The binder covers a patch of loops, helices and strands on a gamma-glutamylcyclotransferase family protein from an Opitutae bacterium. Aromatic and aliphatic side chains lie there alongside polar and charged ones. All structures and binding effects here come from computer modeling, and none has been tested experimentally.

The target's sequence is MTEDKYPAKVFVYGTLKRGGSNHDVMVRAGGKFLCEAKSVELRKLIVTHLPFLCDGHAPNGYQVEGEIFEIPDEHGLDKIDTLEGNGSFYQRRLDYFIELDAPNEHTAWVYYIIREMDGEPRKSF

The starting design, a helical minibinder of 89 residues, is MTEEEEKVLDFVAMLKHGADTMKSFLEMELSPEEKEQVLKEVNDLQEKLNRFLEEHPESFELIEKFAKELGTTLEEVKELEKEVKEKVQ

Predicted structure:
Amino acid sequence: MTEDKYPAKVFVYGTLKRGGSNHDVMVRAGGKFLCEAKSVELRKLIVTHLPFLCDGHAPNGYQVEGEIFEIPDEHGLDKIDTLEGNGSFYQRRLDYFIELDAPNEHTAWVYYIIREMDGEPRKSF
Amino acid sequence: MTEEEEKVLDFVAMLKHGADTMKSFLEMELSPEEKEQVLKEVNDLQEKLNRFLEEHPESFELIEKFAKELGTTLEEVKELEKEVKEKVQ
Repeated sequence: MTEDKYPAKVFVYGTLKRGGSNHDVMVRAGGKFLCEAKSVELRKLIVTHLPFLCDGHAPNGYQVEGEIFEIPDEHGLDKIDTLEGNGSFYQRRLDYFIELDAPNEHTAWVYYIIREMDGEPRKSF
Repeated sequence: MTEEEEKVLDFVAMLKHGADTMKSFLEMELSPEEKEQVLKEVNDLQEKLNRFLEEHPESFELIEKFAKELGTTLEEVKELEKEVKEKVQ
């Protein structure tokens, strides 16, 4: 394993959020809620049955809102990777986020769909 | 909950997420390149399910129980896989 640091921060913008349909997976991964946050960059979030976050700069997009959790170890992060399908249609990347109600910035993992998506950008899921 | 039950629940959560992803694909316009990637993802999901059932034959009832609790069924997942494959092939 090439992962060199835990706890790992993960920014989530969809069903893994508190109250989301898959939040139990986050709990079983050992995730601890850290803060509400938004992307530093303007991003395109497209919502169908699931939210899809595109990784390109999106001038007509939003600072996409979500939540940051701390994952304590490799086993926990593997559960999140499994749910999100990392390494296939989606990719986990590090990116920058800022807390909604504080000047604090975080570097956190986030799952991007690696392709252009058509649709109306949204600020949140 | 036991570790074995937790593993089955995590697996079923993945199946439910896959089902919701496939519903999204049915509503999208997909380029030929995107269709190829979708086909790969659906085939990967099918293999994961088949492998899990082969390795854990005793878990079938628990899988069906958890699927219902999460709002799906194995039958629905298989129907979605078929529909998506028809769209992208």

Each candidate adds mutations to the template, the best binder so far, and is compared with it.

## Arginine at 45

Is it true that L45R would leave binding unaffected? No, binding is predicted to rise. Leu45, in the binder's second helix, has no lasting contact with the target, while the longer arginine just reaches the target's Gly85. Binder His17, Lys23 and Glu27 give up contacts elsewhere, so the contacts alone do not explain the gain. This candidate becomes the template.

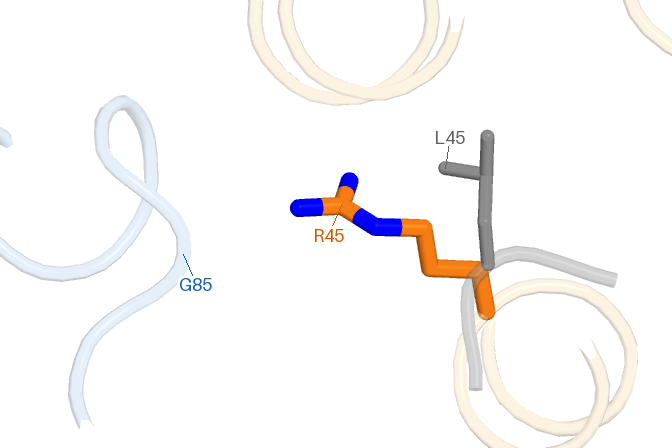
L45R beside the target's Gly85, with the old side chain gray, the new one orange and target residues blue. Here and below, any dashes link polar atoms that lie close in one sampled model; the text goes by what most predictions agree on, which may be fewer bonds.

## Positions 14, 27, 29 and 41

Does M14P/E27L/E29D/E41P strengthen binding? No, predicted binding gets far weaker, and the binder cannot be placed reliably on the target. In the template, Met14 rests against the target's Thr82 and Leu83, Glu41 hydrogen-bonds to its Ser88, Glu29 grazes its Arg115, and Glu27 has no stable partner. Proline disrupts helical backbones, so placing it in both the first and second helices is a likely cause, though no mutation is isolated here. The template stays.

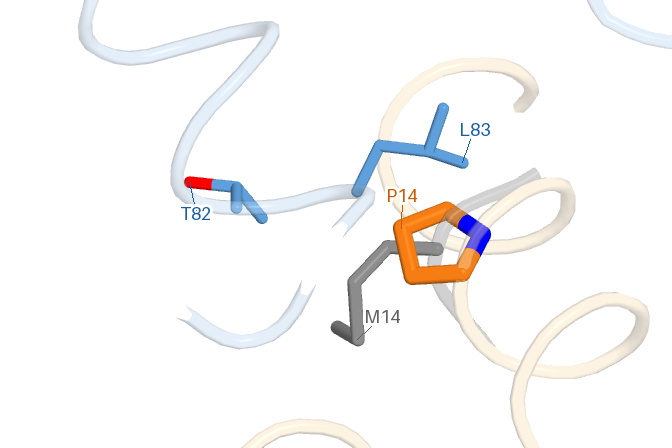
M14P with the target's Thr82 and Leu83.

## Tyrosine at 24

Would you expect S24Y to loosen the binder's hold? Yes, the modeled hold loosens greatly. Ser24, in the binder's first helix, hydrogen-bonds to the target's Thr48 and sits against its Phe52. Tyrosine touches both and reaches target Met117, but the hydrogen bond disappears and binder Met28 leaves Phe52. The ring seems too bulky for this spot, and it is not kept.

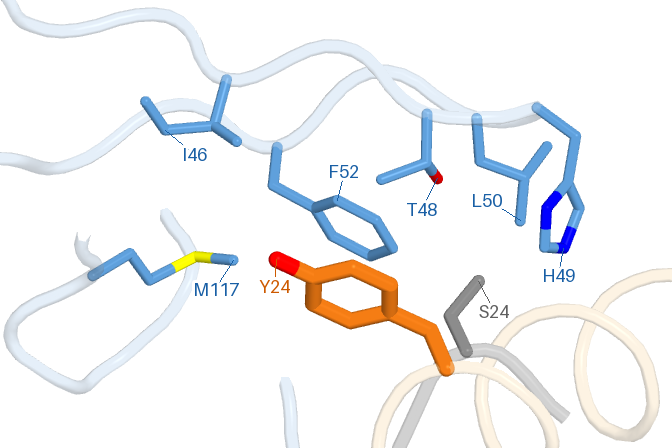
S24Y among the target's Thr48, His49, Phe52 and Met117.

## Aspartate at 6

If E6D were made, would binding suffer? No, it is predicted to hold steady. Glu6, early in the binder's first helix, leans on the target's Arg28, and the shorter aspartate forms salt bridges with Arg28 and Lys79. Binder Met14 and Val38 meanwhile lose nonpolar contacts. Exposed salt bridges often bring little, since water already satisfies the charges. Glu6 remains.

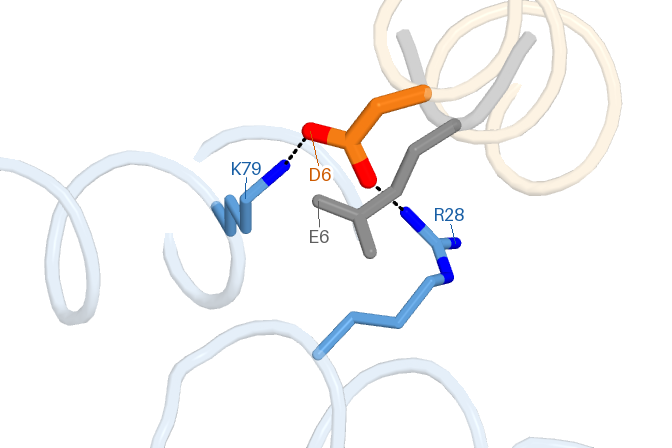
E6D near the target's Arg28 and Lys79.

## Arginine at 14

Does M14R help or hurt? It hurts predicted binding. Met14, in the binder's first helix, lies against the target's Thr82 and Leu83, whereas arginine keeps only Thr82. Binder Lys23 and Glu27 regain contact with target His49, without making up the difference. A nonpolar side chain probably suits Leu83 better than a charged one, and Met14 stays.

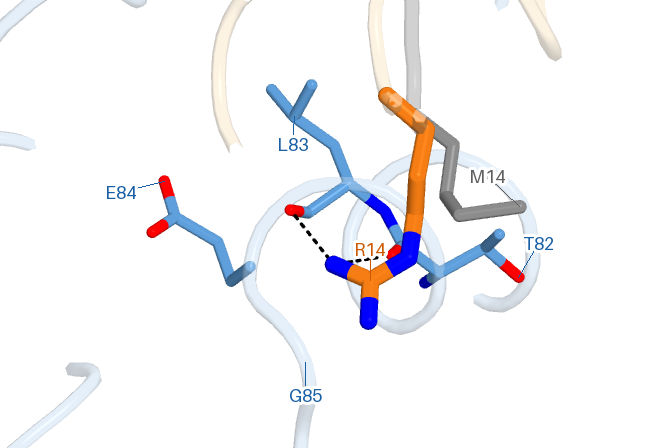
M14R with the target's Thr82, Leu83, Glu84 and Gly85.

## Tryptophan at 24

Is it true that S24W would leave binding unaffected? No, predicted binding drops sharply. Tryptophan meets the target's Phe52 and Met117 but gives up the serine's hydrogen bond to target Thr48, and binder Met28 loses both Phe52 and Met117. As with tyrosine, a large ring appears to sacrifice a polar anchor and crowd its neighbor. Ser24 is retained.

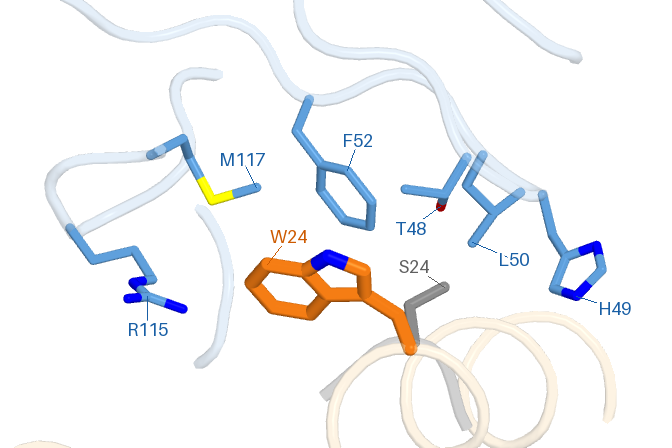
S24W among the target's Thr48, Phe52 and Met117.

## Methionine at 21

Does T21M strengthen binding? Yes, by a large margin in the prediction. Thr21, in the binder's first helix, only skims the target's Leu50 and Tyr90. Methionine settles against the target's Phe52 and Tyr90, and its long, flexible, nonpolar chain plausibly fills space that threonine leaves empty. Binder Asp20 and Lys23 also engage target His49, and Glu6 pairs with target Lys79. The template now carries L45R/T21M.

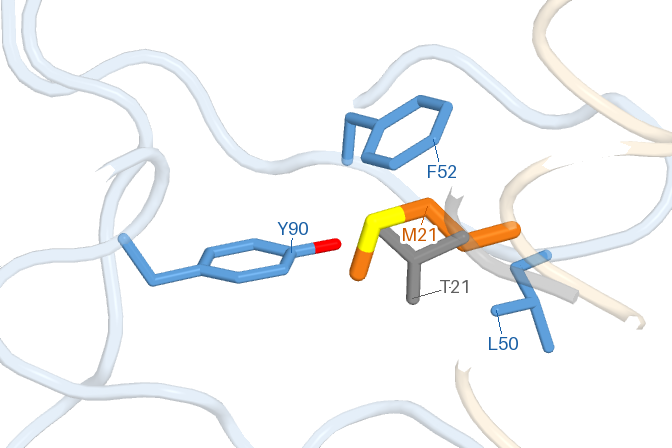
T21M with the target's Leu50, Phe52 and Tyr90.

## Methionine at 34

Would you expect E34M to loosen the hold? No, the computed hold tightens. Glu34, in the binder's second helix, touches the target's Met117, and methionine extends that contact to Phe89 and Arg115. An uncharged chain likely fits better among a ring, a methionine and an arginine's hydrocarbon stem. The gain comes even though binder His17 loses a hydrogen bond to target Glu84 and Met28 leaves target Phe52. E34M joins the template.

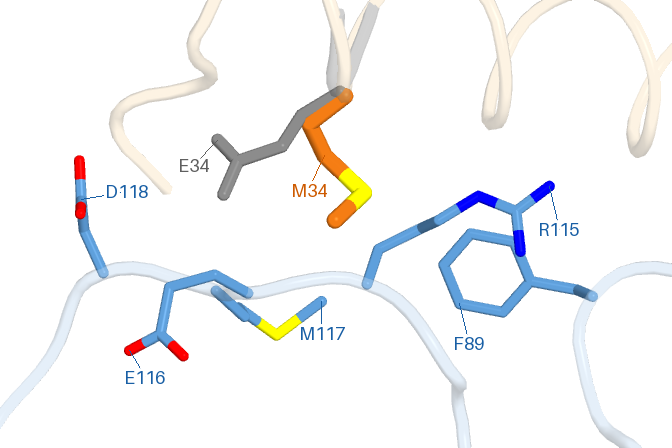
E34M beside the target's Phe89, Arg115 and Met117.

## Glutamine at 17

If H17Q were made, would binding suffer? No, modeled binding stays about level. Like His17 in the binder's first helix, glutamine lies against the target's Leu50 and Leu83, and its amide adds hydrogen bonds to target Thr15, Asn22 and Glu84. Target His49 switches from binder Asp20 to Glu27. The new bonds may merely replace bonds to water. The template keeps His17.

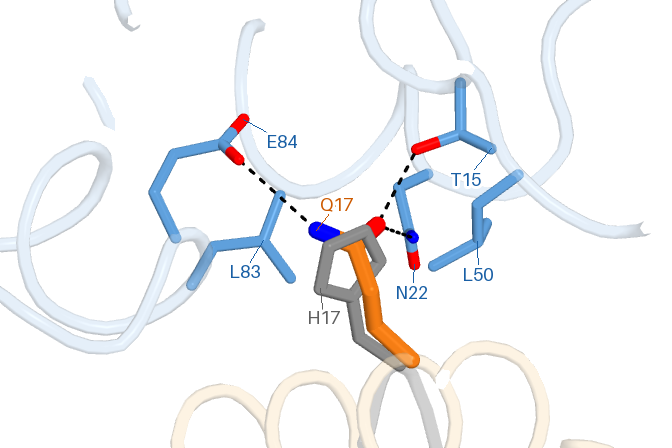
H17Q among the target's Thr15, Asn22, Leu50, Leu83 and Glu84.

## Arginine at 70

Does L70R help or hurt? Neither, according to the prediction. Leu70, in the binder's third helix, makes no persistent target contact. Arginine hydrogen-bonds to the target's Ser21 backbone and Asn22 and forms a salt bridge with its Asp24. It also approaches the target's positive Arg28, and that repulsion may offset the attraction. The template is unchanged.

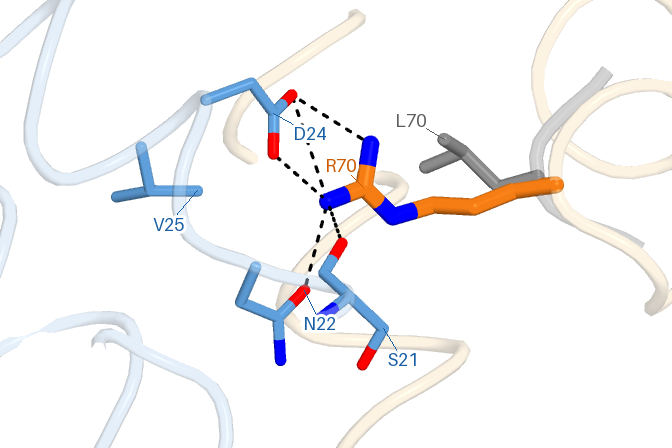
L70R near the target's Ser21, Asn22 and Asp24.

## Glutamine at 13

Is it true that A13Q would leave binding unaffected? Yes, predicted binding is essentially the same. Ala13, in the binder's first helix, brushes the target's Asn22, Val25, Arg28 and Leu83. Glutamine hydrogen-bonds to Asn22, Asp24 and Arg28 and rests on Val25. There seems to be room for a neutral amide, but with no advantage, Ala13 stays.

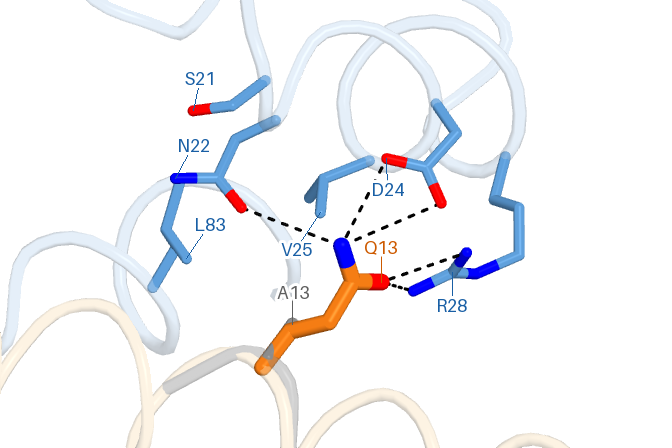
A13Q with the target's Asn22, Asp24, Val25 and Arg28.

## Isoleucine at 25

Does F25I strengthen binding? No, computed binding gets weaker. Phe25, in the binder's first helix, lies against the target's Phe52 and Phe89, while isoleucine only grazes Phe89. Binder Met28 and Val38 pick up contacts with those rings, yet the shorter, branched side chain apparently cannot replace a flat aromatic face. The mutation is dropped.

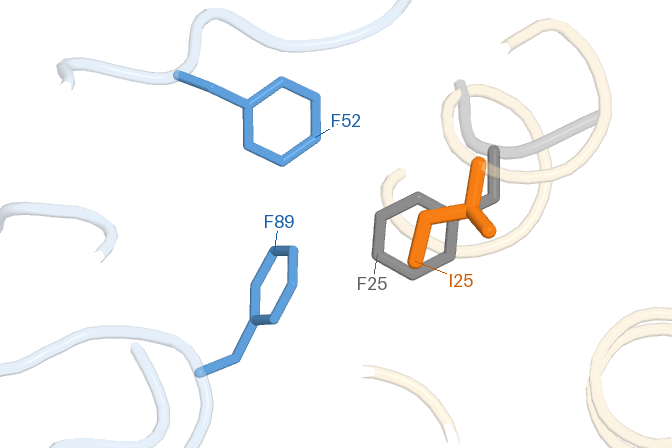
F25I beside the target's Phe52 and Phe89.

## Leucine at 27

Would you expect E27L to loosen the hold? No, the predicted hold is about the same. Glu27, at the end of the binder's first helix, hydrogen-bonds to the backbone of the target's His49, and leucine instead leans on target Thr48. The even trade suggests a tolerant position. The template keeps Glu27.

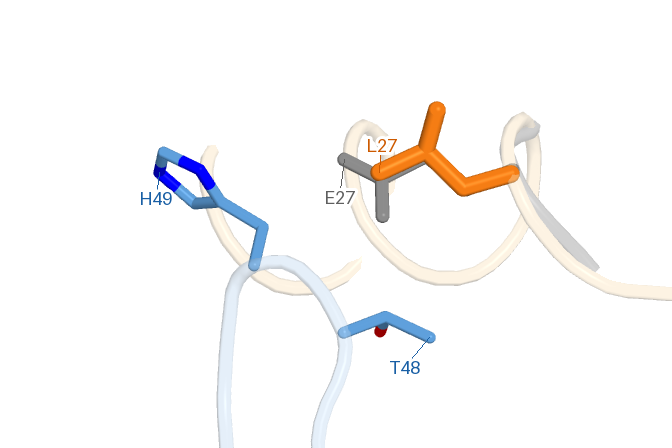
E27L with the target's Thr48 and His49.

## Positions 17, 41, 49 and 70

If H17Q/E41Y/L49K/L70R were made, would binding suffer? No, it is predicted to improve. Binder Gln17 keeps the target's Leu50 and Leu83 and hydrogen-bonds to its Asn22. Arg70 again engages target Ser21, Asn22 and Asp24, close to Arg28. In the second helix, Tyr41 stays against target Phe89 but lacks the glutamate's hydrogen bonds to Ser88 and the Phe89 backbone, while binder Gln37 gains the Ser88 backbone and Ile114. Binder position 49 has no regular target contact as leucine or lysine.

H17Q and L70R each made little predicted difference alone, and the other mutations were never tried singly, so the credit belongs to the set. All four enter the template.

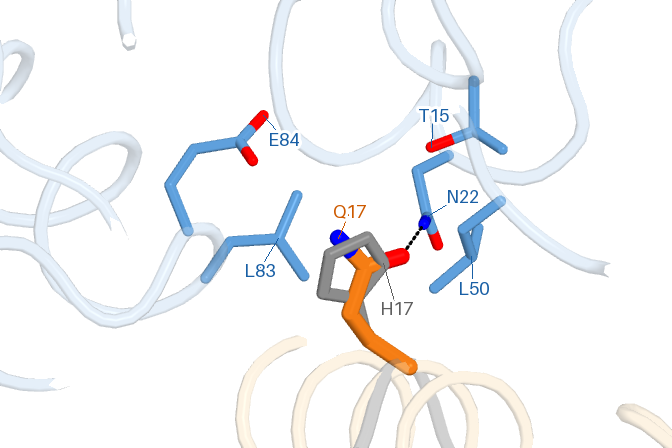
H17Q with the target's Asn22, Leu50 and Leu83.

## Alanine at 6

Does E6A help or hurt? Neither, in the model. Binder Glu6 rests on the target's Arg28, which alanine scarcely reaches. Since aspartate also made little difference, this position probably contributes little. The template stays as it is.

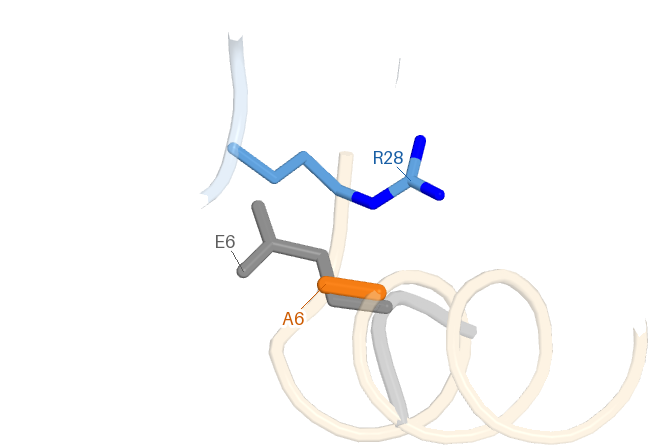
E6A near the target's Arg28.

## Glutamate at 13

Is it true that A13E would leave binding unaffected? No, predicted binding falls steeply. Where binder Ala13 makes only light contact, glutamate presses on the target's Val25 and forms a salt bridge with Arg28, but also brings its negative charge near target Asp24. Binder Gln17 loses target Leu50 as well. The similarly sized glutamine was tolerated, though on an earlier template, so charge is the likelier cause. Ala13 remains.

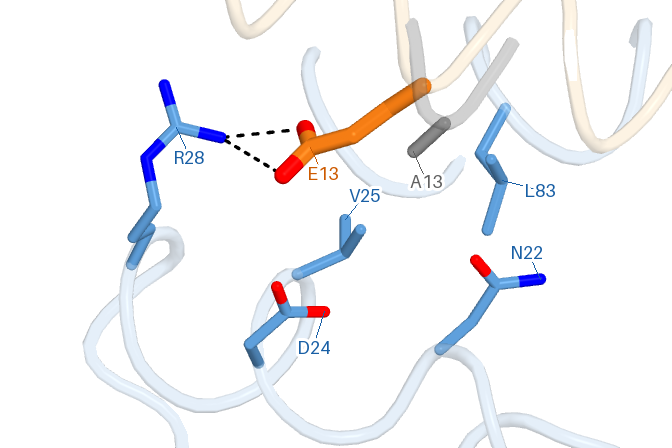
A13E among the target's Asp24, Val25 and Arg28.

## Phenylalanine at 37

Does Q37F strengthen binding? No, modeled binding weakens. Gln37, in the binder's second helix, hydrogen-bonds to the target's Ser88 backbone and touches Ser88, Phe89, Ile114 and Arg115. Phenylalanine retains only Ile114 and Arg115, and binder Met34 loses target Met117. The site appears to favor a slender chain with a polar tip, so Gln37 stays.

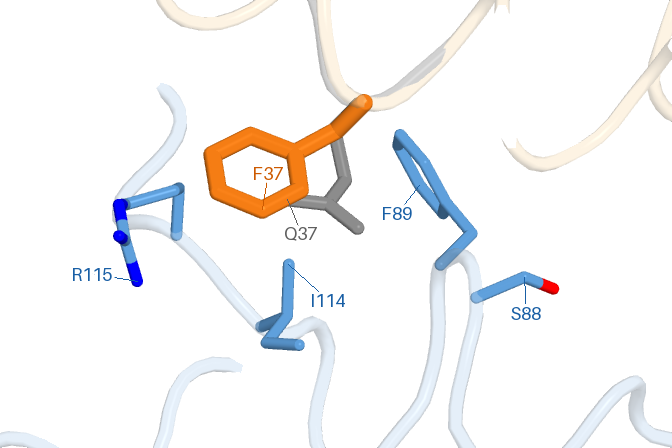
Q37F with the target's Ser88, Phe89, Ile114 and Arg115.

## Tyrosine at 25

Would you expect F25Y to loosen the hold? Yes, the predicted hold loosens. Tyrosine touches the target's Phe89 just as binder Phe25 does. However, binder Met34 loses target Phe89 and Met117, and Gln37 loses its bond to the target's Ser88 backbone. The added hydroxyl may disturb these neighbors. Taken with isoleucine, this suggests a close fit for phenylalanine, which is retained.

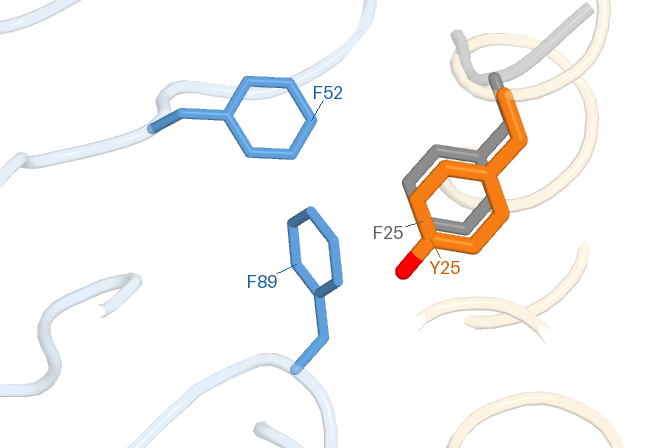
F25Y beside the target's Phe52 and Phe89.

## What the target wants

The best design carries H17Q/T21M/E34M/E41Y/L45R/L49K/L70R. It is predicted to bind far better than the start, with a confidently modeled interface.

Its sequence is MTEEEEKVLDFVAMLKQGADMMKSFLEMELSPEMKEQVLKYVNDRQEKKNRFLEEHPESFELIEKFAKERGTTLEEVKELEKEVKEKVQ

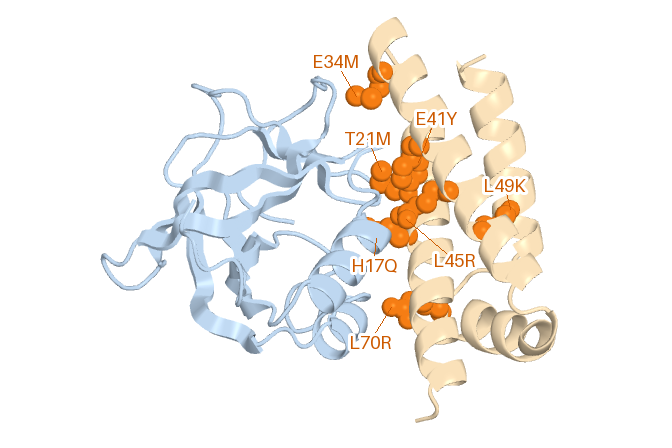
The final complex, with the target pale blue, the binder pale orange and side chains that differ from the start as orange spheres.

The predictions favor nonpolar side chains fitted around the target's Leu50, Phe52, Phe89, Tyr90 and Met117. On the binder, that means methionine at 21, the largest single gain, together with methionine at 34 and phenylalanine at 25. Methionine is also preferred to arginine at 14.

Beside this core, they favor a small hydrogen-bonding serine at binder position 24 for the target's Thr48, and glutamine at 37 for its Ser88 backbone. Arginine is favored at 45, where it ends up hydrogen-bonding to the backbone of target Thr82 and Leu83. Binder Gln17, Tyr41, Lys49 and Arg70 are supported only as a group. Positions 6 and 27 tolerate the substitutions tried, and added polar contacts alone often bring no predicted benefit.

The predictions argue against large rings at binder position 24, phenylalanine at 37, isoleucine or tyrosine at 25, a negative charge at 13 next to the target's Asp24 and, less certainly, prolines within the contacting helices.